The binder covers a patch on a winged helix-turn-helix transcriptional regulator from Lactobacillus, running from a pair of helices across to neighbouring strands and the loop between them. Exposed hydrophobic side chains lie in the middle, with charged and polar ones around them. All structures here are computed, and each verdict rests on a prediction of the interface, not a measured affinity.

Target sequence: MSYINFFSNGELRGYLLEQGLNIQQISLLQLLQELNKYAEQHGNTAGIKISNARIKKELGFSPTSTARHLIKLEKLGYIKIVFDRTDSDNAKRIIKPTKLIKFDIESQTSGIIGYINKILDSLPDNIETFDIDDPETRNEIKKAIAHFGSDTKLINYINSNREELTDFYAFQDWLSKF

Starting design, a 68-residue minibinder: SNQEIKDQIYYIEKMFKNLDFAAYQLEKALKRIKNGDLEAIDEAEEYYEEVVSLGDEYFKAVKKFLNQ

Modelled complex:
Amino acid sequence: MSYINFFSNGELRGYLLEQGLNIQQISLLQLLQELNKYAEQHGNTAGIKISNARIKKELGFSPTSTARHLIKLEKLGYIKIVFDRTDSDNAKRIIKPTKLIKFDIESQTSGIIGYINKILDSLPDNIETFDIDDPETRNEIKKAIAHFGSDTKLINYINSNREELTDFYAFQDWLSKF
Amino acid sequence: SNQEIKDQIYYIEKMFKNLDFAAYQLEKALKRIKNGDLEAIDEAEEYYEEVVSLGDEYFKAVKKFLNQ
């Protein structure tokens, strides 16, 4: 997967700040999602186990700061935490990132803009593309994603309607209607 | 407000679960030391520090709630 998130980091940060997260909480959430992605790639879909010591090593947080951040992330619905004590010899804190549309929306928005721009770059004589950092463009894409229900469904619509979405101005006009 | 009370109780309950888990891990590390596994000493020291710091935060949260 290409690294499109890089161009949206400032806008993603602003969005998550508006949702009530601070920079430390955003950093912790990103670490947890990266670890969960790795675990899922290796067959573990139940969530991750990570110690406070590992979080301190990776992010510099004290155990108290980690607990405060985890509680906030769970309250806002970005993760779920289970303290599993069914095995008295191997009690576990299991953290499962939930896939809330609010966190993934900035990466999805960047991906859609990049996809449209690849289409536009392939057209003879086209010289215009969308600015990935333009707030109005990003907002229109977010509304479109919400309208279709997922970024995948939005991409499928674009692919099925290429005869109408023929150039930059066609895309611009279409996006303005959401 | 009723929602503010619920939010404070939520935080207190969740902080207690973090404290309780650290205390449990300390207990397990101490049991390992008792049984001769001296590698658990470093773990016990880490969990002790977690129990102290999480305990302070928990008691502050409870005190704040009871004093309002």

The binder's first helix lies across target I71 and F83 and reaches the loop at R85 to A91. Its second helix meets target N52, P63, T64 and R68. Each candidate changes the incumbent, the best design so far, and is judged against it.

## Candidate 1

Y10F + Y11F + M15I alters a cluster around target I71. Binder Y10 also touches target K75, Y11 touches R68, and M15 touches A67. The combination is predicted to diminish binding and is set aside. Both phenylalanines keep the tyrosines' partners, while the isoleucine no longer reaches A67. Lost hydroxyls or the shorter, branched side chain could be responsible, but the effects cannot be separated.

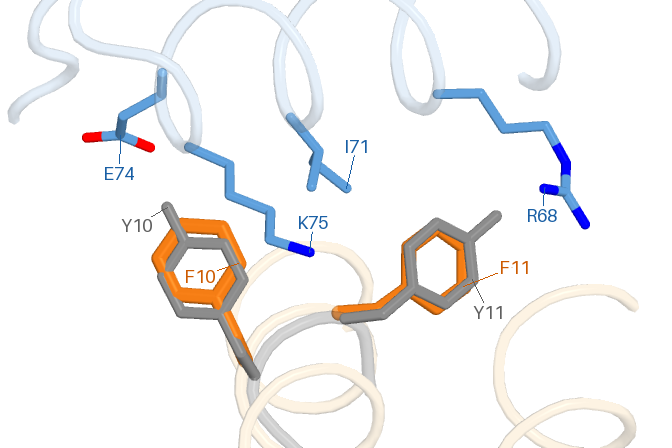
Y10F and Y11F beside target R68, I71, E74 and K75, with old side chains gray, new ones orange and target residues blue. Only one of the repeated predictions is pictured each time, with dashes for its possible hydrogen bonds; the description keeps to bonds found in a majority of the models.

## Candidate 2

Y11W enlarges the ring that rests on target R68 and I71. It is predicted to be severely damaging. Tryptophan touches the same residues, so the contacts do not explain the loss, though its bulk may fit poorly.

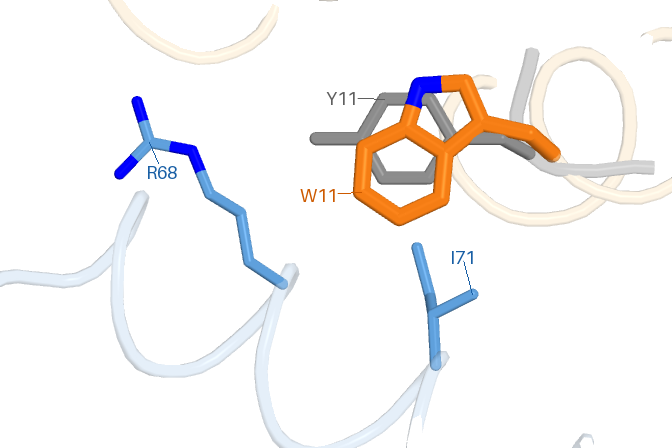
Y11W with target R68 and I71.

## Candidate 3

E50N shortens and neutralizes a glutamate that hydrogen-bonds to target N52 and lies against N52 and P63. The change is predicted to be tolerated, with no clear gain, and the incumbent stays. Asparagine gives up the packing but retains the hydrogen bond, suggesting that this position needs a polar group more than a charge.

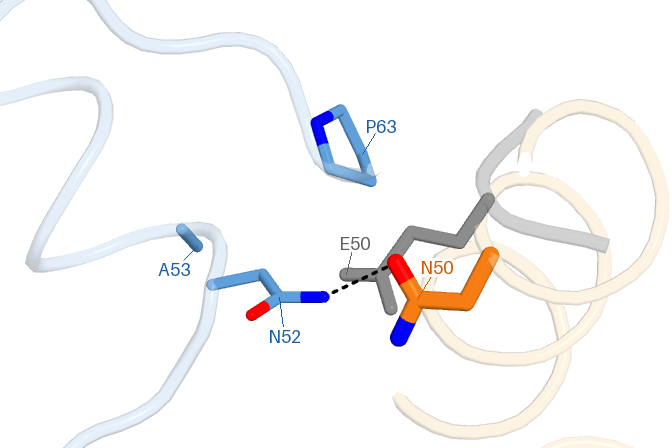
E50N with target N52, A53 and P63.

## Candidate 4

In K14Y + M15L + E50I, the original binder K14 leans on target I71 and forms a salt bridge with E74, M15 covers A67 and I71, and E50 bonds to N52. A steep fall in binding is predicted. The binder has no reliable placement, leaving no new contacts to read. Removing polar partners for both E74 and N52 is a plausible cause.

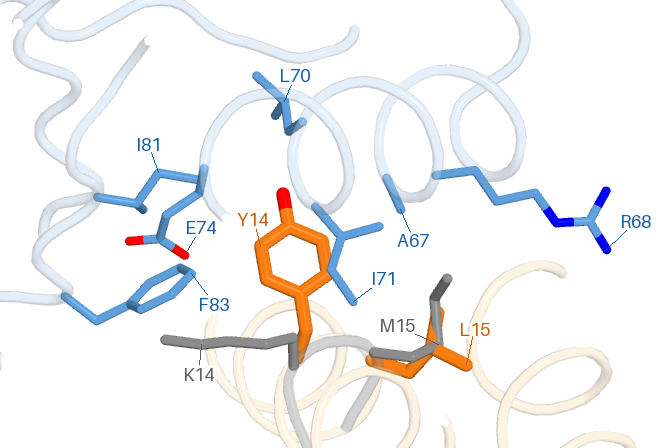
K14Y and M15L among target A67, R68, L70, I71, E74, I81 and F83.

## Candidate 5

Y11N + K14W + S53L replaces the ring on target R68 and I71, the lysine paired with target E74, and a serine whose backbone bonds to target T64. This too is predicted to be highly damaging. The model cannot settle on a bound arrangement. Disturbed packing around I71 and the missing salt bridge may both contribute.

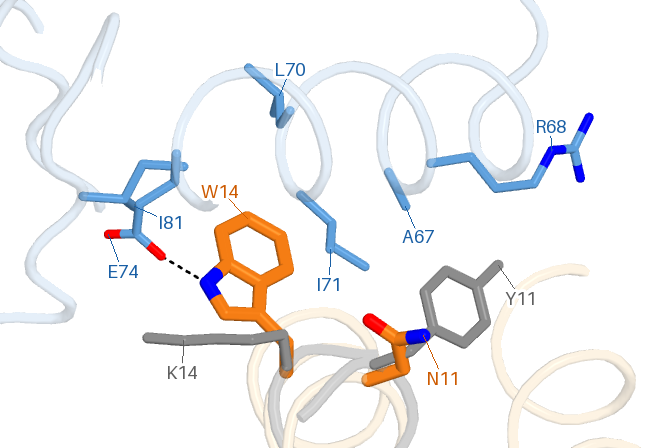
K14W and Y11N near target A67, R68, L70, I71, E74 and I81.

## Candidate 6

K28Q removes a lysine that forms a salt bridge with target D89 and a hydrogen bond to the backbone of S88. It is predicted to boost binding and becomes the incumbent. Glutamine only grazes S88, and binder Y24 also loses its bond to that backbone. Lost contacts do not account for a gain, but the exposed salt bridge is evidently dispensable in the model.

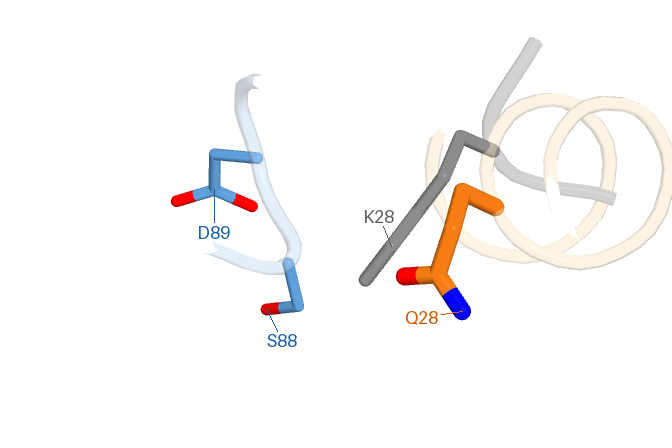
K28Q beside target S88 and D89.

## Candidate 7

E57M substitutes a hydrophobic chain for the glutamate that rests on target T64 and pairs with R68. Predicted binding is greatly diminished. Methionine touches both residues but cannot balance the arginine's charge, the likely source of the loss. The backbone bond from binder S53 to T64 also disappears.

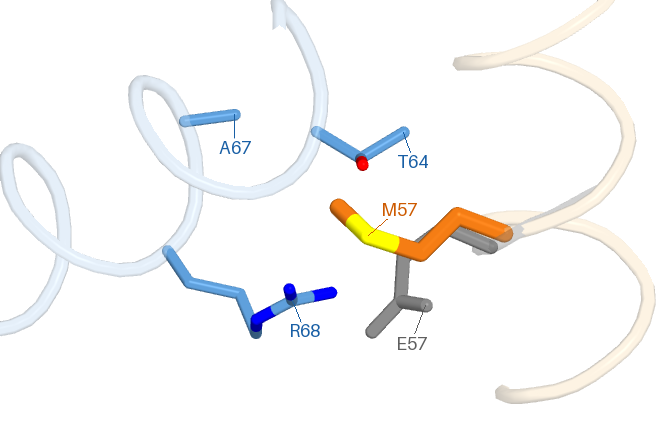
E57M with target T64, A67 and R68.

## Candidate 8

E57S puts a small polar residue in place of the same glutamate, the partner of target T64 and R68. The prediction is again damaging, though less so. Serine scarcely reaches T64 and leaves R68 behind. Since both replacements forfeit the salt bridge, an acid of sufficient reach appears important here.

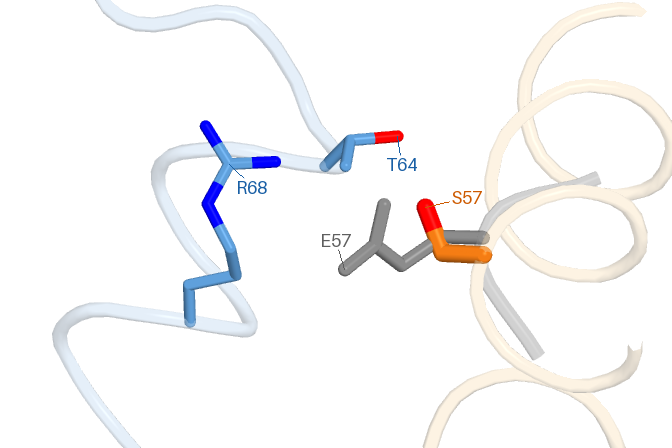
E57S with target T64 and R68.

## Candidate 9

E46Y places a ring where the binder's glutamate only brushes target A53. It is predicted to diminish binding. Tyrosine skims target N52, A53 and P63 without seating on them, while binder E50 loses its packing against N52. The added bulk may disturb a neighbour for little return.

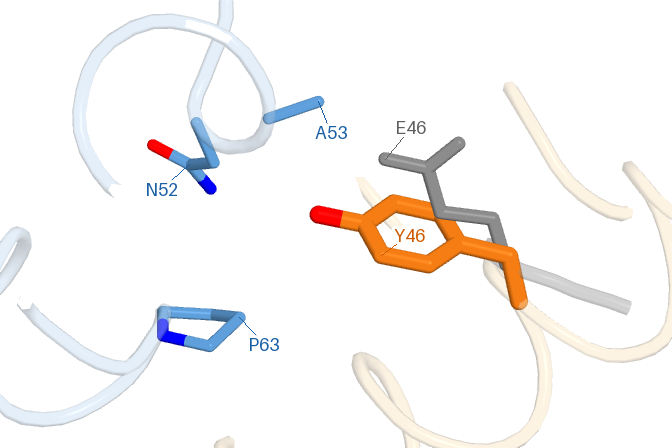
E46Y near target N52, A53 and P63.

## Candidate 10

Q25R lengthens a side chain in faint contact with target A91 and gives it a charge. Predicted binding is essentially unchanged, so Q25 stays. Arginine donates a hydrogen bond to the A91 backbone, but such an exposed bond may be worth little more than the bonds to water it replaces.

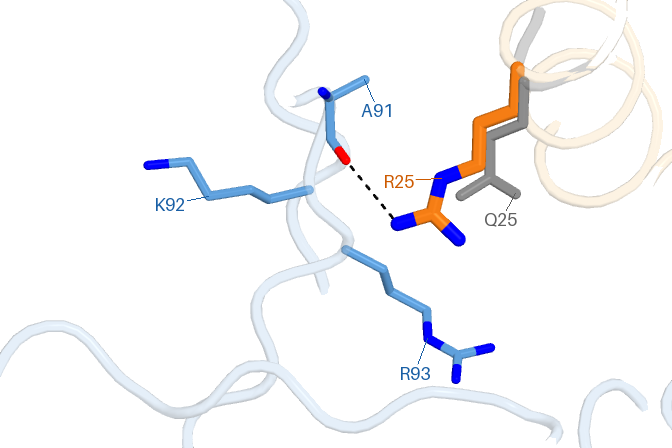
Q25R beside target A91, K92 and R93.

## Candidate 11

N18H introduces a ring at an asparagine that rests only on target A67. The change is predicted to be advantageous and joins K28Q in the incumbent. Histidine keeps A67 and extends to target L70, I71 and F83. It probably fills a hydrophobic hollow between helix and strand that asparagine leaves open.

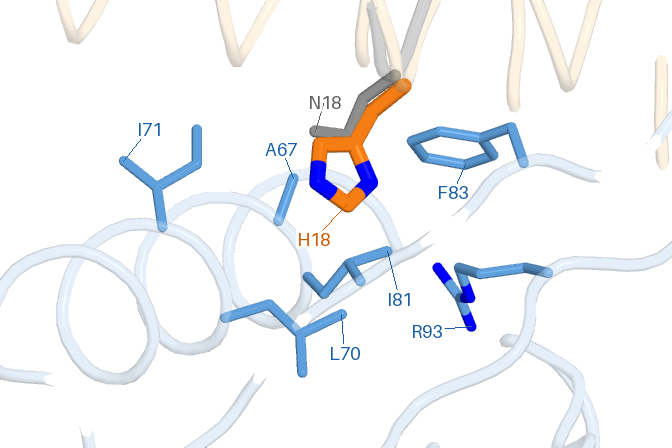
N18H among target A67, L70, I71, I81, F83 and R93.

## Candidate 12

K17E + E50D + S53F spans both helices. Binder K17 lies on target F83, E50 contacts N52 and P63, and S53 hydrogen-bonds to T64. Together the changes are predicted to boost binding, and all are carried forward.

Phenylalanine packs against target S62 and P63 while preserving the backbone bond to T64. Aspartate still bonds to N52, and E17 has little contact with F83. A ring covering the proline is an appealing explanation, but no candidate isolates it.

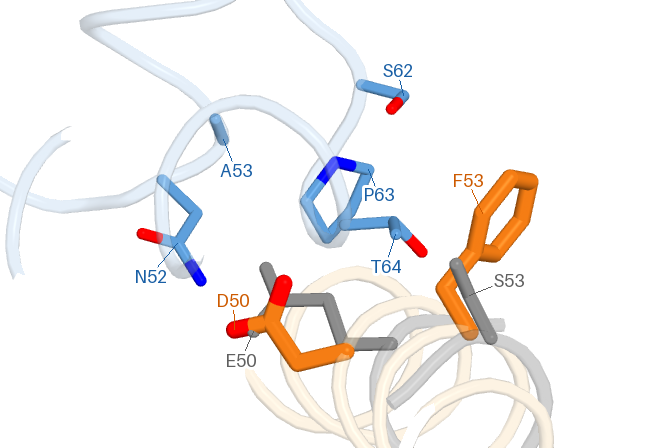
E50D and S53F with target N52, A53, S62, P63 and T64.

## Candidate 13

K14L + D20A + E57K alters the binder's partners for target E74, R85 and R68, respectively. The set is predicted to be severely damaging. No dependable bound position emerges. These salt bridges can no longer form, and a lysine facing R68 would probably be repelled. Only position 57 has separate evidence for its importance.

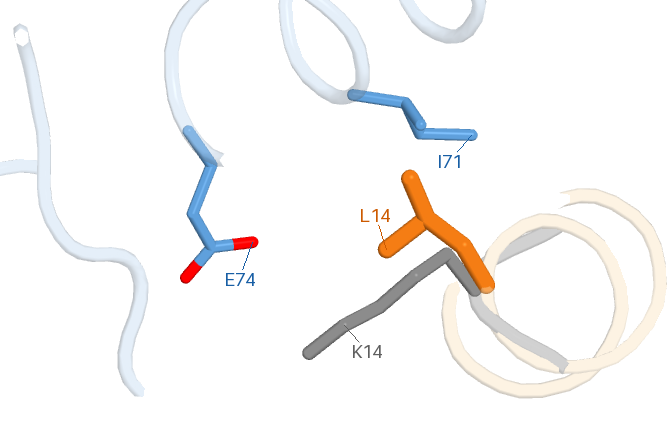
K14L with target I71 and E74, the variant laid onto the earlier design's pose.

## Candidate 14

Y10D + H18Y + R32L changes a tyrosine on target K75, the histidine on L70, I71 and F83, and an arginine that just reaches D89. The prediction is for sharply diminished binding. Y18 adds contact with target I81 and a hydrogen bond to E74, but D10 and L32 make no lasting contact, and binder D7 loses its salt bridge to K75. Losses at the edges may outweigh the fuller hollow, so tyrosine's own effect remains unknown.

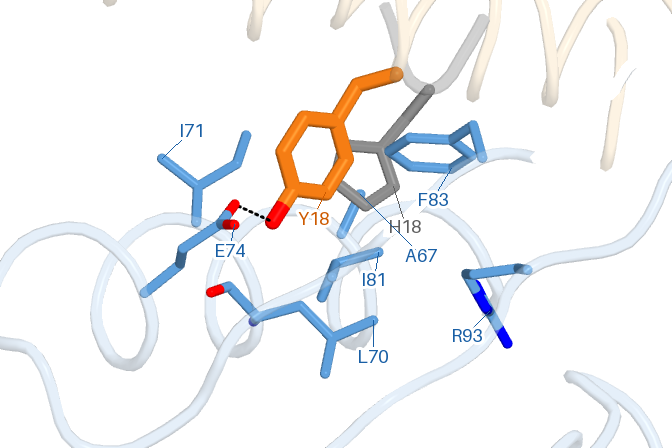
H18Y among target A67, L70, I71, E74, I81, F83 and R93.

## Candidate 15

D50F exchanges the aspartate that hydrogen-bonds to target N52 for an aromatic ring. It is predicted to do substantial damage. Phenylalanine lies against N52 and P63 but cannot make that bond, and the salt bridge from binder E49 to target K56 is lost. Glutamate, asparagine and aspartate all maintain the N52 bond, which suggests that it matters more than added packing.

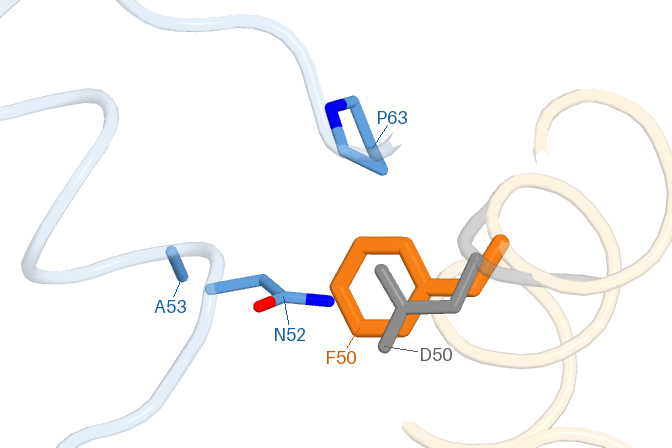
D50F with target N52, A53 and P63.

## Candidate 16

R32A trims the arginine that makes only glancing contact with target D89. Binding is predicted to diminish markedly. Alanine has no stable partner, and the binder shifts, with its Y11 and K14 coming off target I71. So slight a contact hardly explains this, although the arginine's charge may help orient the binder.

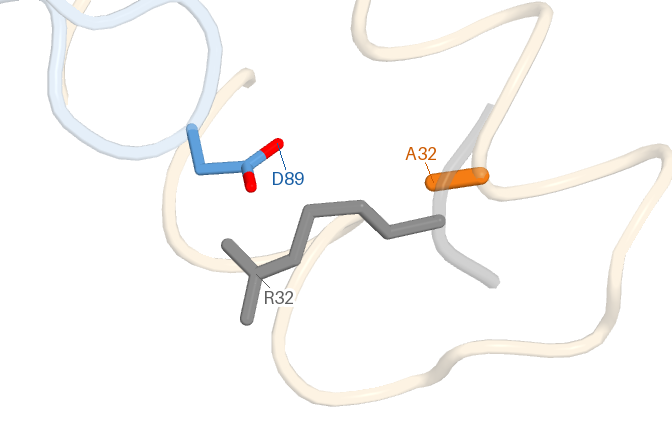
R32A near target D89.

## Candidate 17

E49Q neutralizes a glutamate that pairs with target K56 and rests on P63. It is predicted to be tolerated without improving on the incumbent, which keeps E49. Glutamine holds no steady contact with the target, implying that this peripheral salt bridge contributes little.

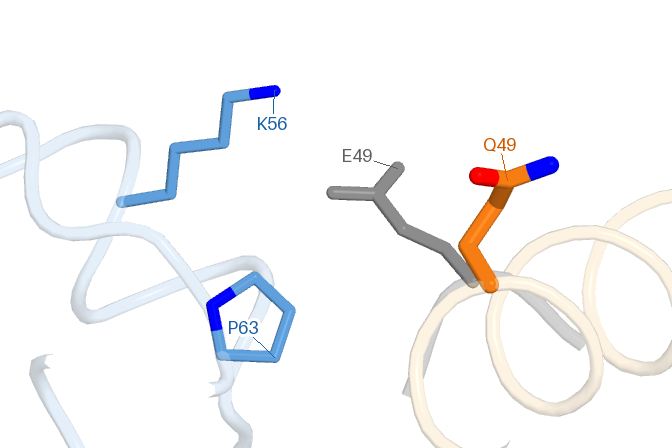
E49Q with target K56 and P63.

## The resulting design

The best design is candidate 12, carrying K17E + N18H + K28Q + E50D + S53F. It is predicted to bind far better than the starting design, and its interface is modelled with confidence.

Final sequence: SNQEIKDQIYYIEKMFEHLDFAAYQLEQALKRIKNGDLEAIDEAEEYYEDVVFLGDEYFKAVKKFLNQ

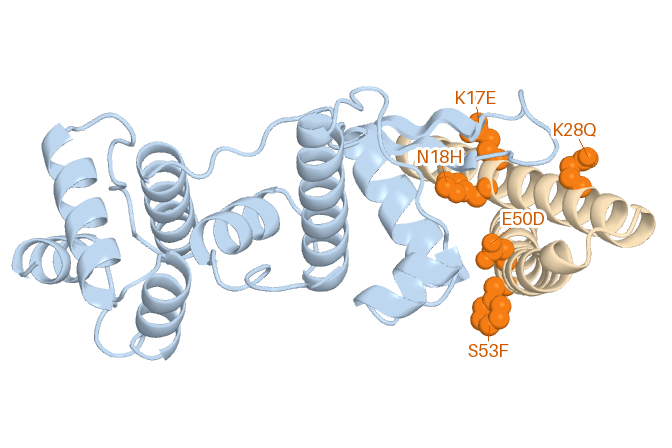
The final complex, with the target pale blue, the binder pale orange and side chains that differ from the start as orange spheres.

## What this target wants

The predictions favor well-fitted packing on the target's central hydrophobic patch. Binder Y11 and M15 cover target I71, and a compact ring, H18, reaches L70 and F83. Binder F21 and Y24 continue the interface over the strands and loop, though neither is varied. F53 on target P63 is favored as part of a combination.

Around that core, the predictions favor glutamate at binder position 57 for target R68 and a hydrogen-bonding side chain at 50 for target N52. Near the target loop, glutamine is preferred to lysine at 28, and arginine to alanine at 32. Binder Y10, K14 and D20, facing target K75, E74 and R85, are sensible to retain, although they are only ever changed in groups. Positions 25 and 49 accept the polar substitutions tried.

The changes to avoid, on these predictions, are tryptophan at binder position 11, aromatic bulk at 46 or 50, loss of the acid at 57, and removal of several polar partners at once. Neither an added contact nor a salt bridge is enough in itself to signal better predicted binding.